Side-chain substitutions in a minibinder against proteasome assembly chaperone 3

The starting design was an 89-residue, three-helix minibinder, modelled against a largely hydrophobic set of strands and their flanking loops on proteasome assembly chaperone 3 from a Candidatus Bathyarchaeota archaeon. All structures and binding effects described here were predicted by computation, and none was measured at the bench.

Target sequence (possibly one domain of the protein): MSFLERTQEYKGVLFHLRLLTLENAVIAFFYEGEMKLGTLAVSMPMSVEESVSRSSVLLGGRYMVASRILSERLSAHYRKMSLVSFHSTHPEAEALRIYTGILNDLIQSSN

Starting binder sequence: SQKEKEEAAIKELKKEVKKYVTLMADPGLSKAARTKGAEGLIDAIVELVLVIFPKAGITDADVKKMKDNASKFFGKYIDAQVAKVAANS

Binder helix 1 laid I10, L13, K14 and V17 across target L20, L22, N24, A25 and I27. Helix 2 and the following loop set I45 against target L83 and gathered V49, I52, F53 and I58 around target F29, M35 and L37. Helix 3 ran from target L58 and L59, past V42 and M44, to the target loop carrying V48. Each mutant was built on the best design so far, called the working design, and compared with it.

1. The first mutant carried K65->E in helix 3, where the lysine had only grazed target L58 and L59. With this substitution, predicted binding got better. E65 settled against target L59, so the gain may have come from closer packing or from removing a positive charge beside a hydrophobic patch. K65->E was kept.

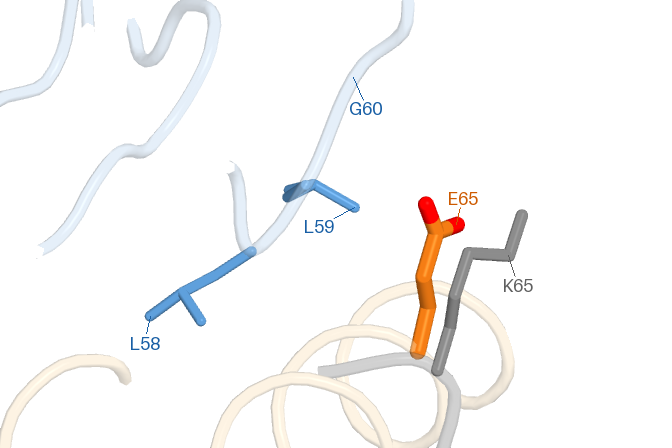
K65->E beside target L58, L59 and G60, with the old side chain in gray, the new one in orange and target residues in blue. Only one of the repeated predictions is pictured each time, with dashes for its possible hydrogen bonds; the discussion ignores those that don't recur across predictions.

2. M66->I changed a helix 3 methionine that had rested on target L40 and L59. For this binder, the substitution helped computed binding. I66 held both leucines and added target L58, while binder V49 shifted from target F29 to L40 and binder I52 lost target F3 and M35. The stiffer, β-branched side chain probably fitted this leucine cluster more closely. M66->I joined the working design.

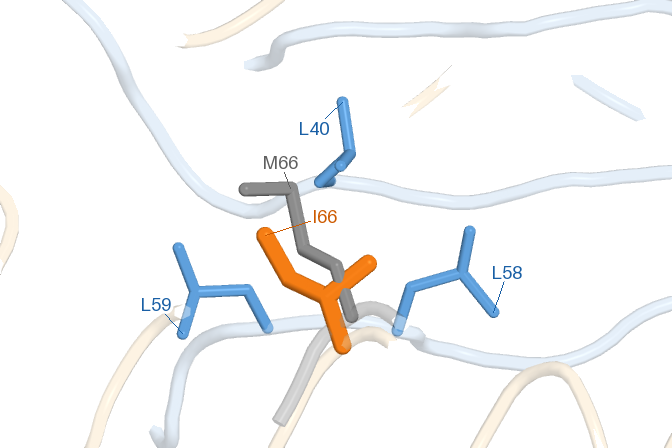
M66->I with target L40, L58 and L59.

3. This mutant combined K14->N in helix 1 with Y77->N in helix 3. K14 had lightly touched target L22 and E23; Y77 had lain against target M44 and V48 and hydrogen-bonded to the backbone of target M46. With both in place, the working design was outperformed in the prediction. N14 packed against target L22 and N24 and formed hydrogen bonds with N24 and the E23 backbone, whereas N77 kept only target V48. A short amide suits exposed loop backbone and plausibly explained the gain, although neither substitution was tested alone. Both were carried forward.

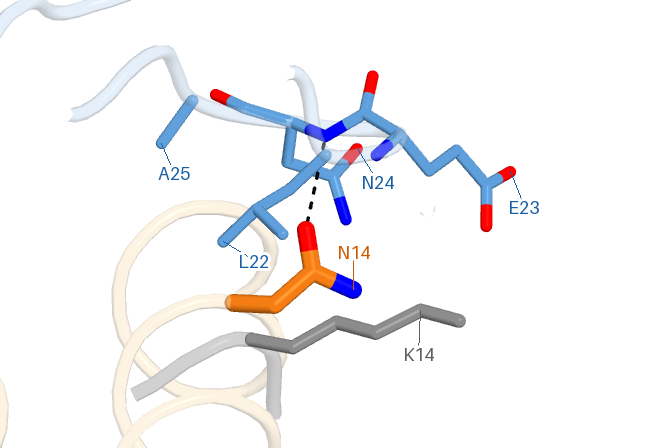
K14->N with target L22, E23, N24 and A25.

4. D62->W and K84->V were made toward opposite ends of helix 3, where D62 had leaned on target L59 and K84 had brushed target V48. For this mutant, predicted binding deteriorated sharply. W62 still met target L59 and V84 reached target P45, but binder V49 lost target L40. The bulky indole may have crowded the leucine cluster, though the valine could also have been responsible. The pair was dropped.

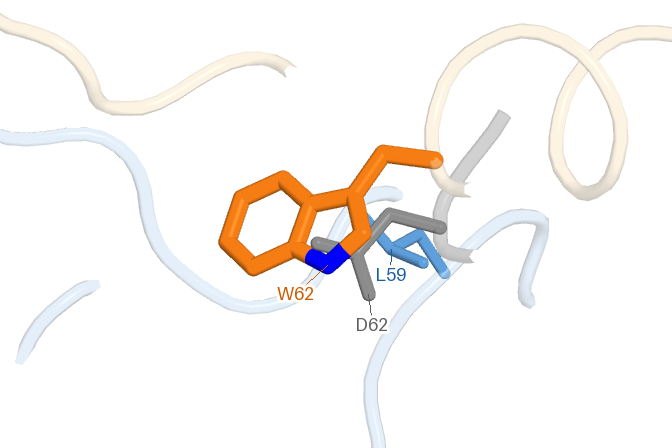
D62->W next to target L59.

5. I52->P and F53->M altered the end of helix 2 and the adjoining loop. I52 had contacted target F29, and F53 had sat among target F29, M35, K36 and L37. Given these substitutions, the binder was expected to bind worse. M53 kept the same partners, but P52 made no lasting contact, and helix 1 traded some of its packing for polar contacts with target E23. Proline, lacking a backbone NH, may have distorted the helix end, and losing the aromatic ring may also have mattered. Neither was kept.

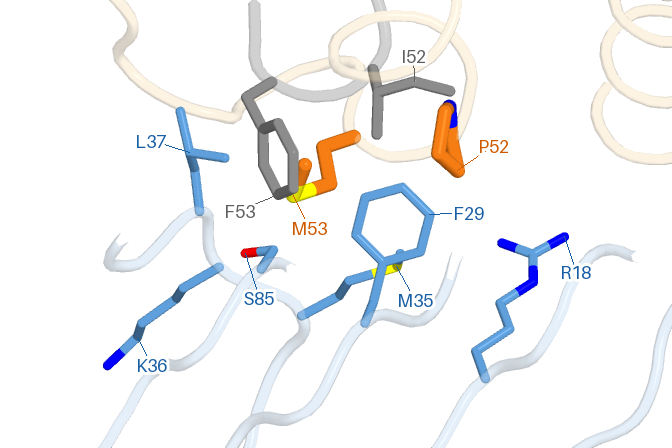
I52->P and F53->M with target R18, F29, M35, K36, L37 and S85.

6. F53->L in the loop was paired with A80->L in helix 3. F53 had occupied the patch formed by target F29, M35, K36 and L37, and A80 had touched target V48. When it came to this pair, modelled binding got worse. L53 reached the same patch and L80 added target V52, while binder V49 lost target L40 and binder A56 lost target L37. Leucine perhaps filled the patch less well than a flat ring, but its effect could not be separated from the added bulk at position 80. The working design stood.

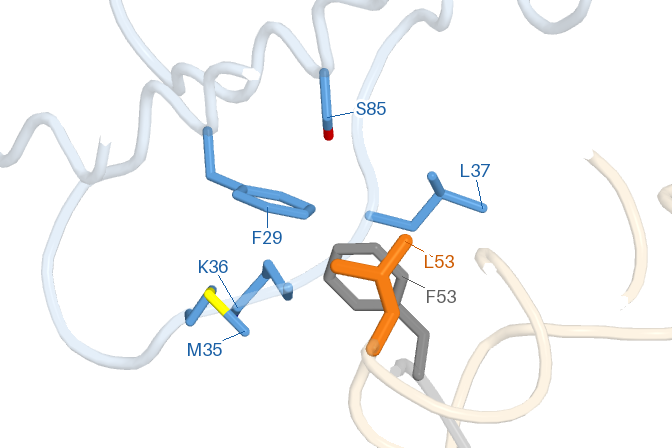
F53->L among target F29, M35, K36, L37 and S85.

7. K18->Q replaced a helix 1 lysine lying against target N24. The substitution was binding-neutral in the prediction. Q18 made the same contact, suggesting that the positive charge contributed little there. K18 was retained.

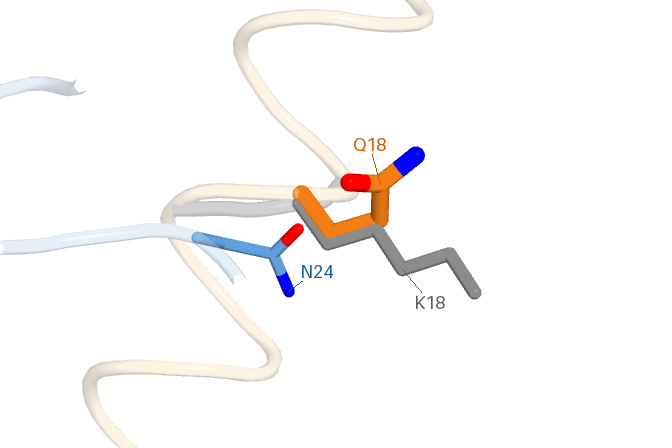
K18->Q beside target N24.

8. I58->L changed a binder loop residue that had rested on target L37. Once it was made, the working design was about matched in computed binding. The new leucine also lay against target L37, so this position apparently accepted either branching pattern. The isoleucine stayed.

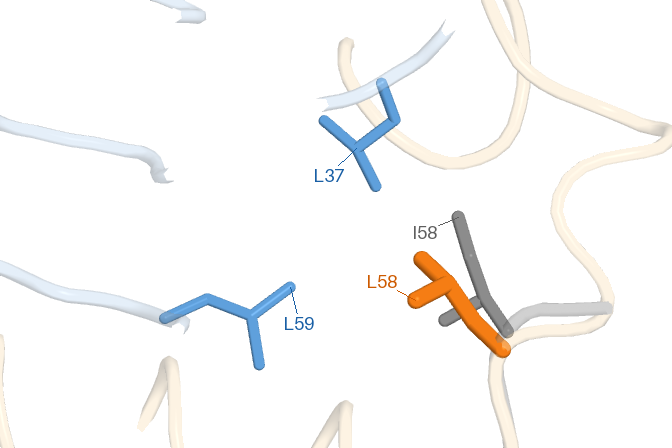
Binder I58->L with target L37 and L59.

9. F53->W and I66->Y enlarged residues in the loop and helix 3. F53 had contacted target F29, M35, K36 and L37, and I66 target L40, L58 and L59. For this mutant, predicted binding fell steeply. W53 lost target F29 and L37, and Y66 exchanged target L58 for L37. Farther away, binder N14 lost hydrogen bonds to target N24. One or both larger rings probably failed to fit and displaced the binder. Both were discarded.

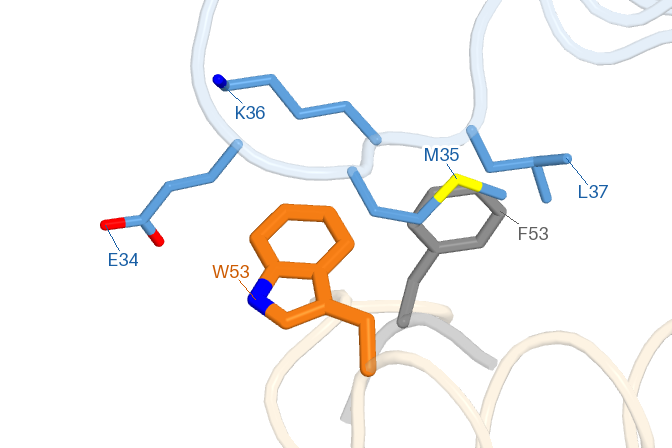
F53->W with target E34, M35, K36 and L37, the old binder overlaid on the new pose.

10. V17->A in helix 1 and N77->A in helix 3 trimmed side chains that had touched target N24 and M81, and target V48, respectively. Given both alanines, the binder was expected to bind much as before. A17 kept only target N24, and A77 skimmed target V48 and V52. New contacts, including binder L13 with target M81 and binder Y20 with target M44, may have offset the losses. The working design was unchanged.

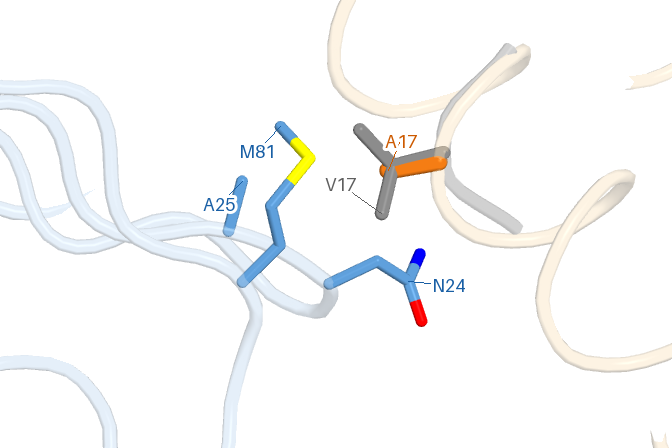
V17->A near target N24, A25 and M81.

11. D62->M replaced the helix 3 aspartate that had leaned on target L59. With this substitution, computed binding stayed about where it was. M62 kept that contact, while binder I10 gained target M1 and binder A56 lost target L37. The charge seemed dispensable, so the setback in mutant 4 more likely came from tryptophan's bulk or from K84->V. D62 was retained.

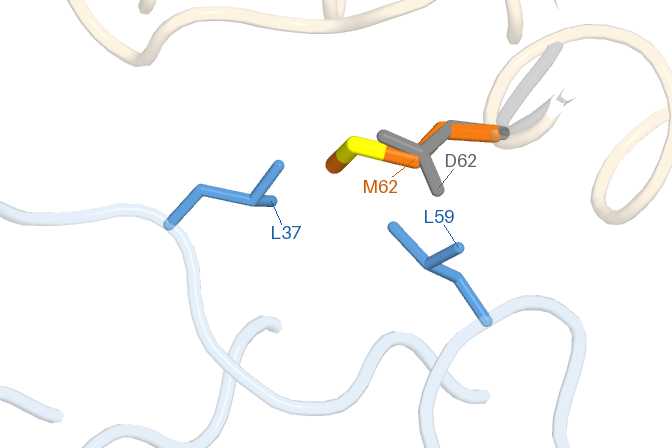
D62->M with target L37 and L59.

12. This mutant joined V17->T in helix 1 to E65->Q in helix 3. V17 had touched target N24 and M81; in the working design, E65 lay against target L59 and hydrogen-bonded to the backbone of target G60. For this binder, the pair was predicted to be neutral. T17 kept the valine's partners, as suited its similar shape, and Q65 kept target L59 without the hydrogen bond. That bond appeared to add little. Neither substitution was adopted.

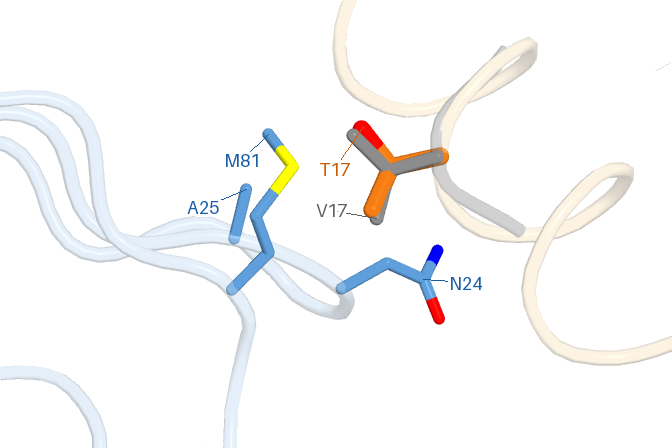
V17->T near target N24, A25 and M81.

13. E65->V put a small hydrophobic residue in place of the glutamate that had contacted target L59 and G60. In the prediction, the mutant roughly equalled the working design. V65 packed against target L59 alone. Because it was made singly, this substitution indicated more directly that neither the negative charge nor the hydrogen bond was required. E65 stayed.

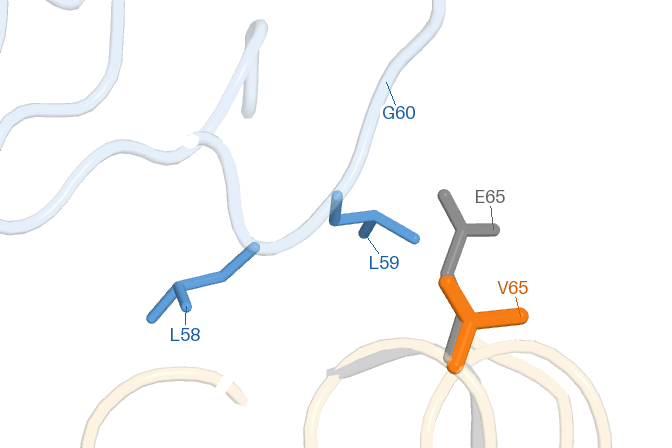
E65->V beside target L58, L59 and G60.

14. L41->V in helix 2 came with N77->L in helix 3. L41 had rested on target M81, and N77 on target V48. For this mutant, modelled binding persisted essentially unchanged. V41 still reached target M81, L77 made only glancing contacts with target M44, V48, V52 and S53, and binder Q81 picked up target V48. The leucine seemingly found no snug site to reward its hydrophobic surface. The pair was set aside.

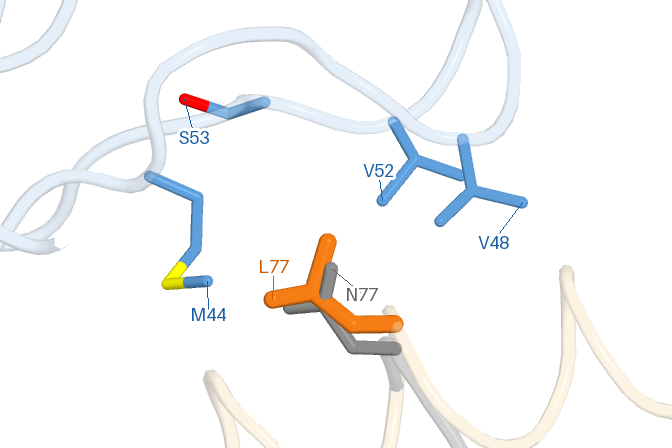
N77->L with target M44, V48, V52 and S53.

15. K18->H returned to the helix 1 lysine beside target N24. Given histidine there, the binder was predicted to bind no differently. H18 packed against target N24 as lysine and glutamine had, which suggested a contact with little preference among these polar side chains. The lysine remained.

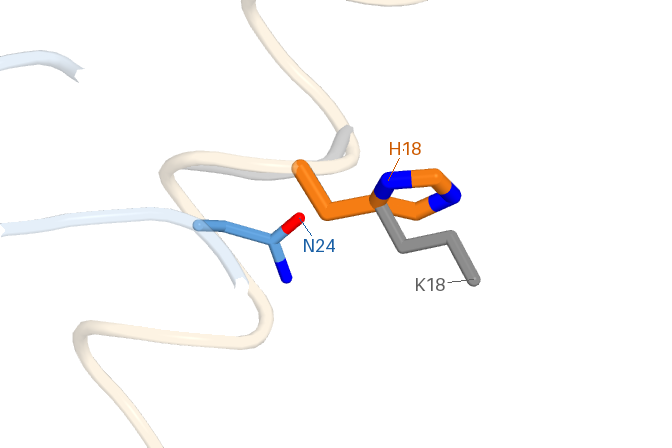
K18->H beside target N24.

16. F74->L removed a helix 3 ring that had made slight contact with target V42, M44 and M81. Here, computed binding held about level. L74 only grazed target M44, and binder Y20 came to rest on that methionine. The ring was probably too peripheral to contribute much, or Y20 made up for it. F74 was retained.

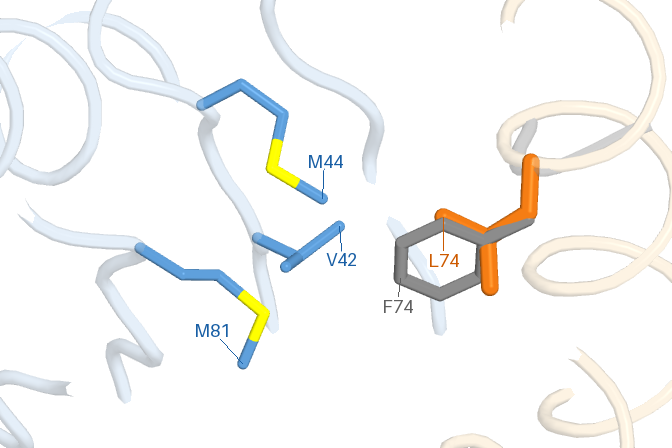
F74->L with target V42, M44 and M81.

17. E65->I again replaced the helix 3 glutamate at target L59 and G60. For this binder, the substitution neither helped nor hindered predicted binding, and it was not adopted. I65 kept target L59 and lost the backbone hydrogen bond. Glutamate, glutamine, valine and isoleucine had all packed there and fared alike, so the gain in mutant 1 likely reflected that shared contact or the removal of lysine.

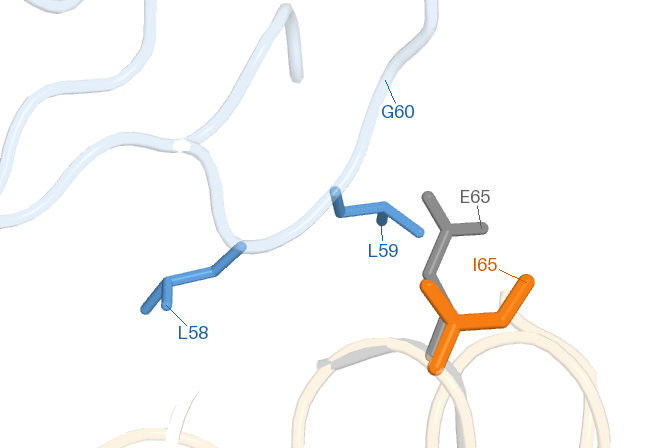
E65->I beside target L58, L59 and G60.

18. I66->L swapped in an isomer of the helix 3 isoleucine seated among target L40, L58 and L59. With this substitution made, the working design was by far the better predicted binder. L66 touched the same leucines, so its immediate partners did not explain the drop. On helix 1, however, I10 lost target L22 and N14 lost hydrogen bonds to target N24, as in mutant 9. Moving the branch point may have changed how the whole binder sat. I66 was kept.

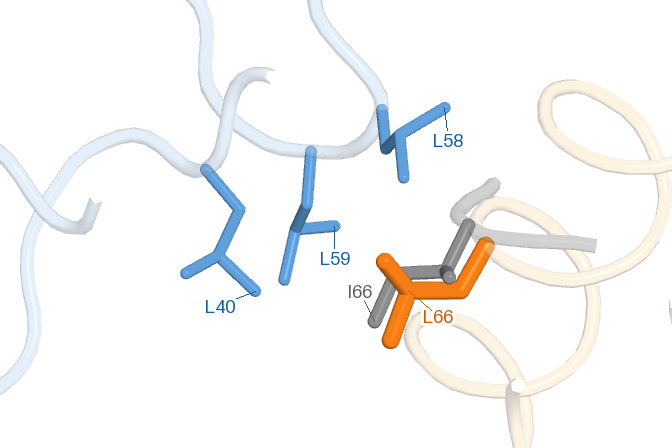
I66->L with target L40, L58 and L59.

The best design overall was mutant 3, which carried K14->N, K65->E, M66->I and Y77->N. It was predicted to bind far better than the starting design, and its interface was modelled with confidence.

Final binder sequence: SQKEKEEAAIKELNKEVKKYVTLMADPGLSKAARTKGAEGLIDAIVELVLVIFPKAGITDADVKEIKDNASKFFGKNIDAQVAKVAANS

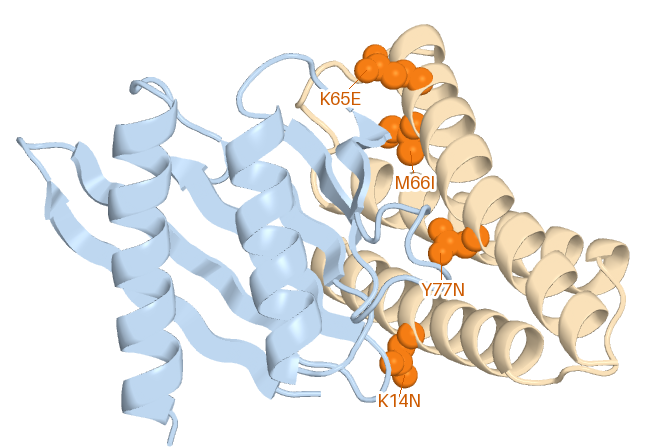
The whole final complex, with the target in pale blue, the binder in pale orange and side chains that differ from the start as orange spheres.

The predictions favored a binder that fitted the target's hydrophobic patches closely and offered hydrogen bonds at their edges. The clearest preference was for isoleucine at binder position 66, against target L40, L58 and L59, where methionine was poorer and leucine much poorer. They also favored phenylalanine at 53, against target F29, M35, K36 and L37, and asparagine at 14, bonded to the target's E23 and N24 loop, although both inferences rested on paired substitutions. At 65, an acidic or neutral side chain lying on target L59 was preferred to lysine. Binder I10, L13, I45, V49 and F73 supplied further packing, and N69 bonded to the backbone of target L58, but these were never varied.

Binder positions 17, 18, 41, 58, 74 and 77 tolerated the alternatives tried on the best design without predicted gain, as did 62 with methionine. The changes to avoid were leucine at 66 and, with less certainty about individual blame, tyrosine at 66, replacement of F53, proline at 52, tryptophan at 62, leucine at 80 and valine at 84. Added hydrophobic bulk brought no predicted benefit, and side-chain shape at the central patches appeared to matter more.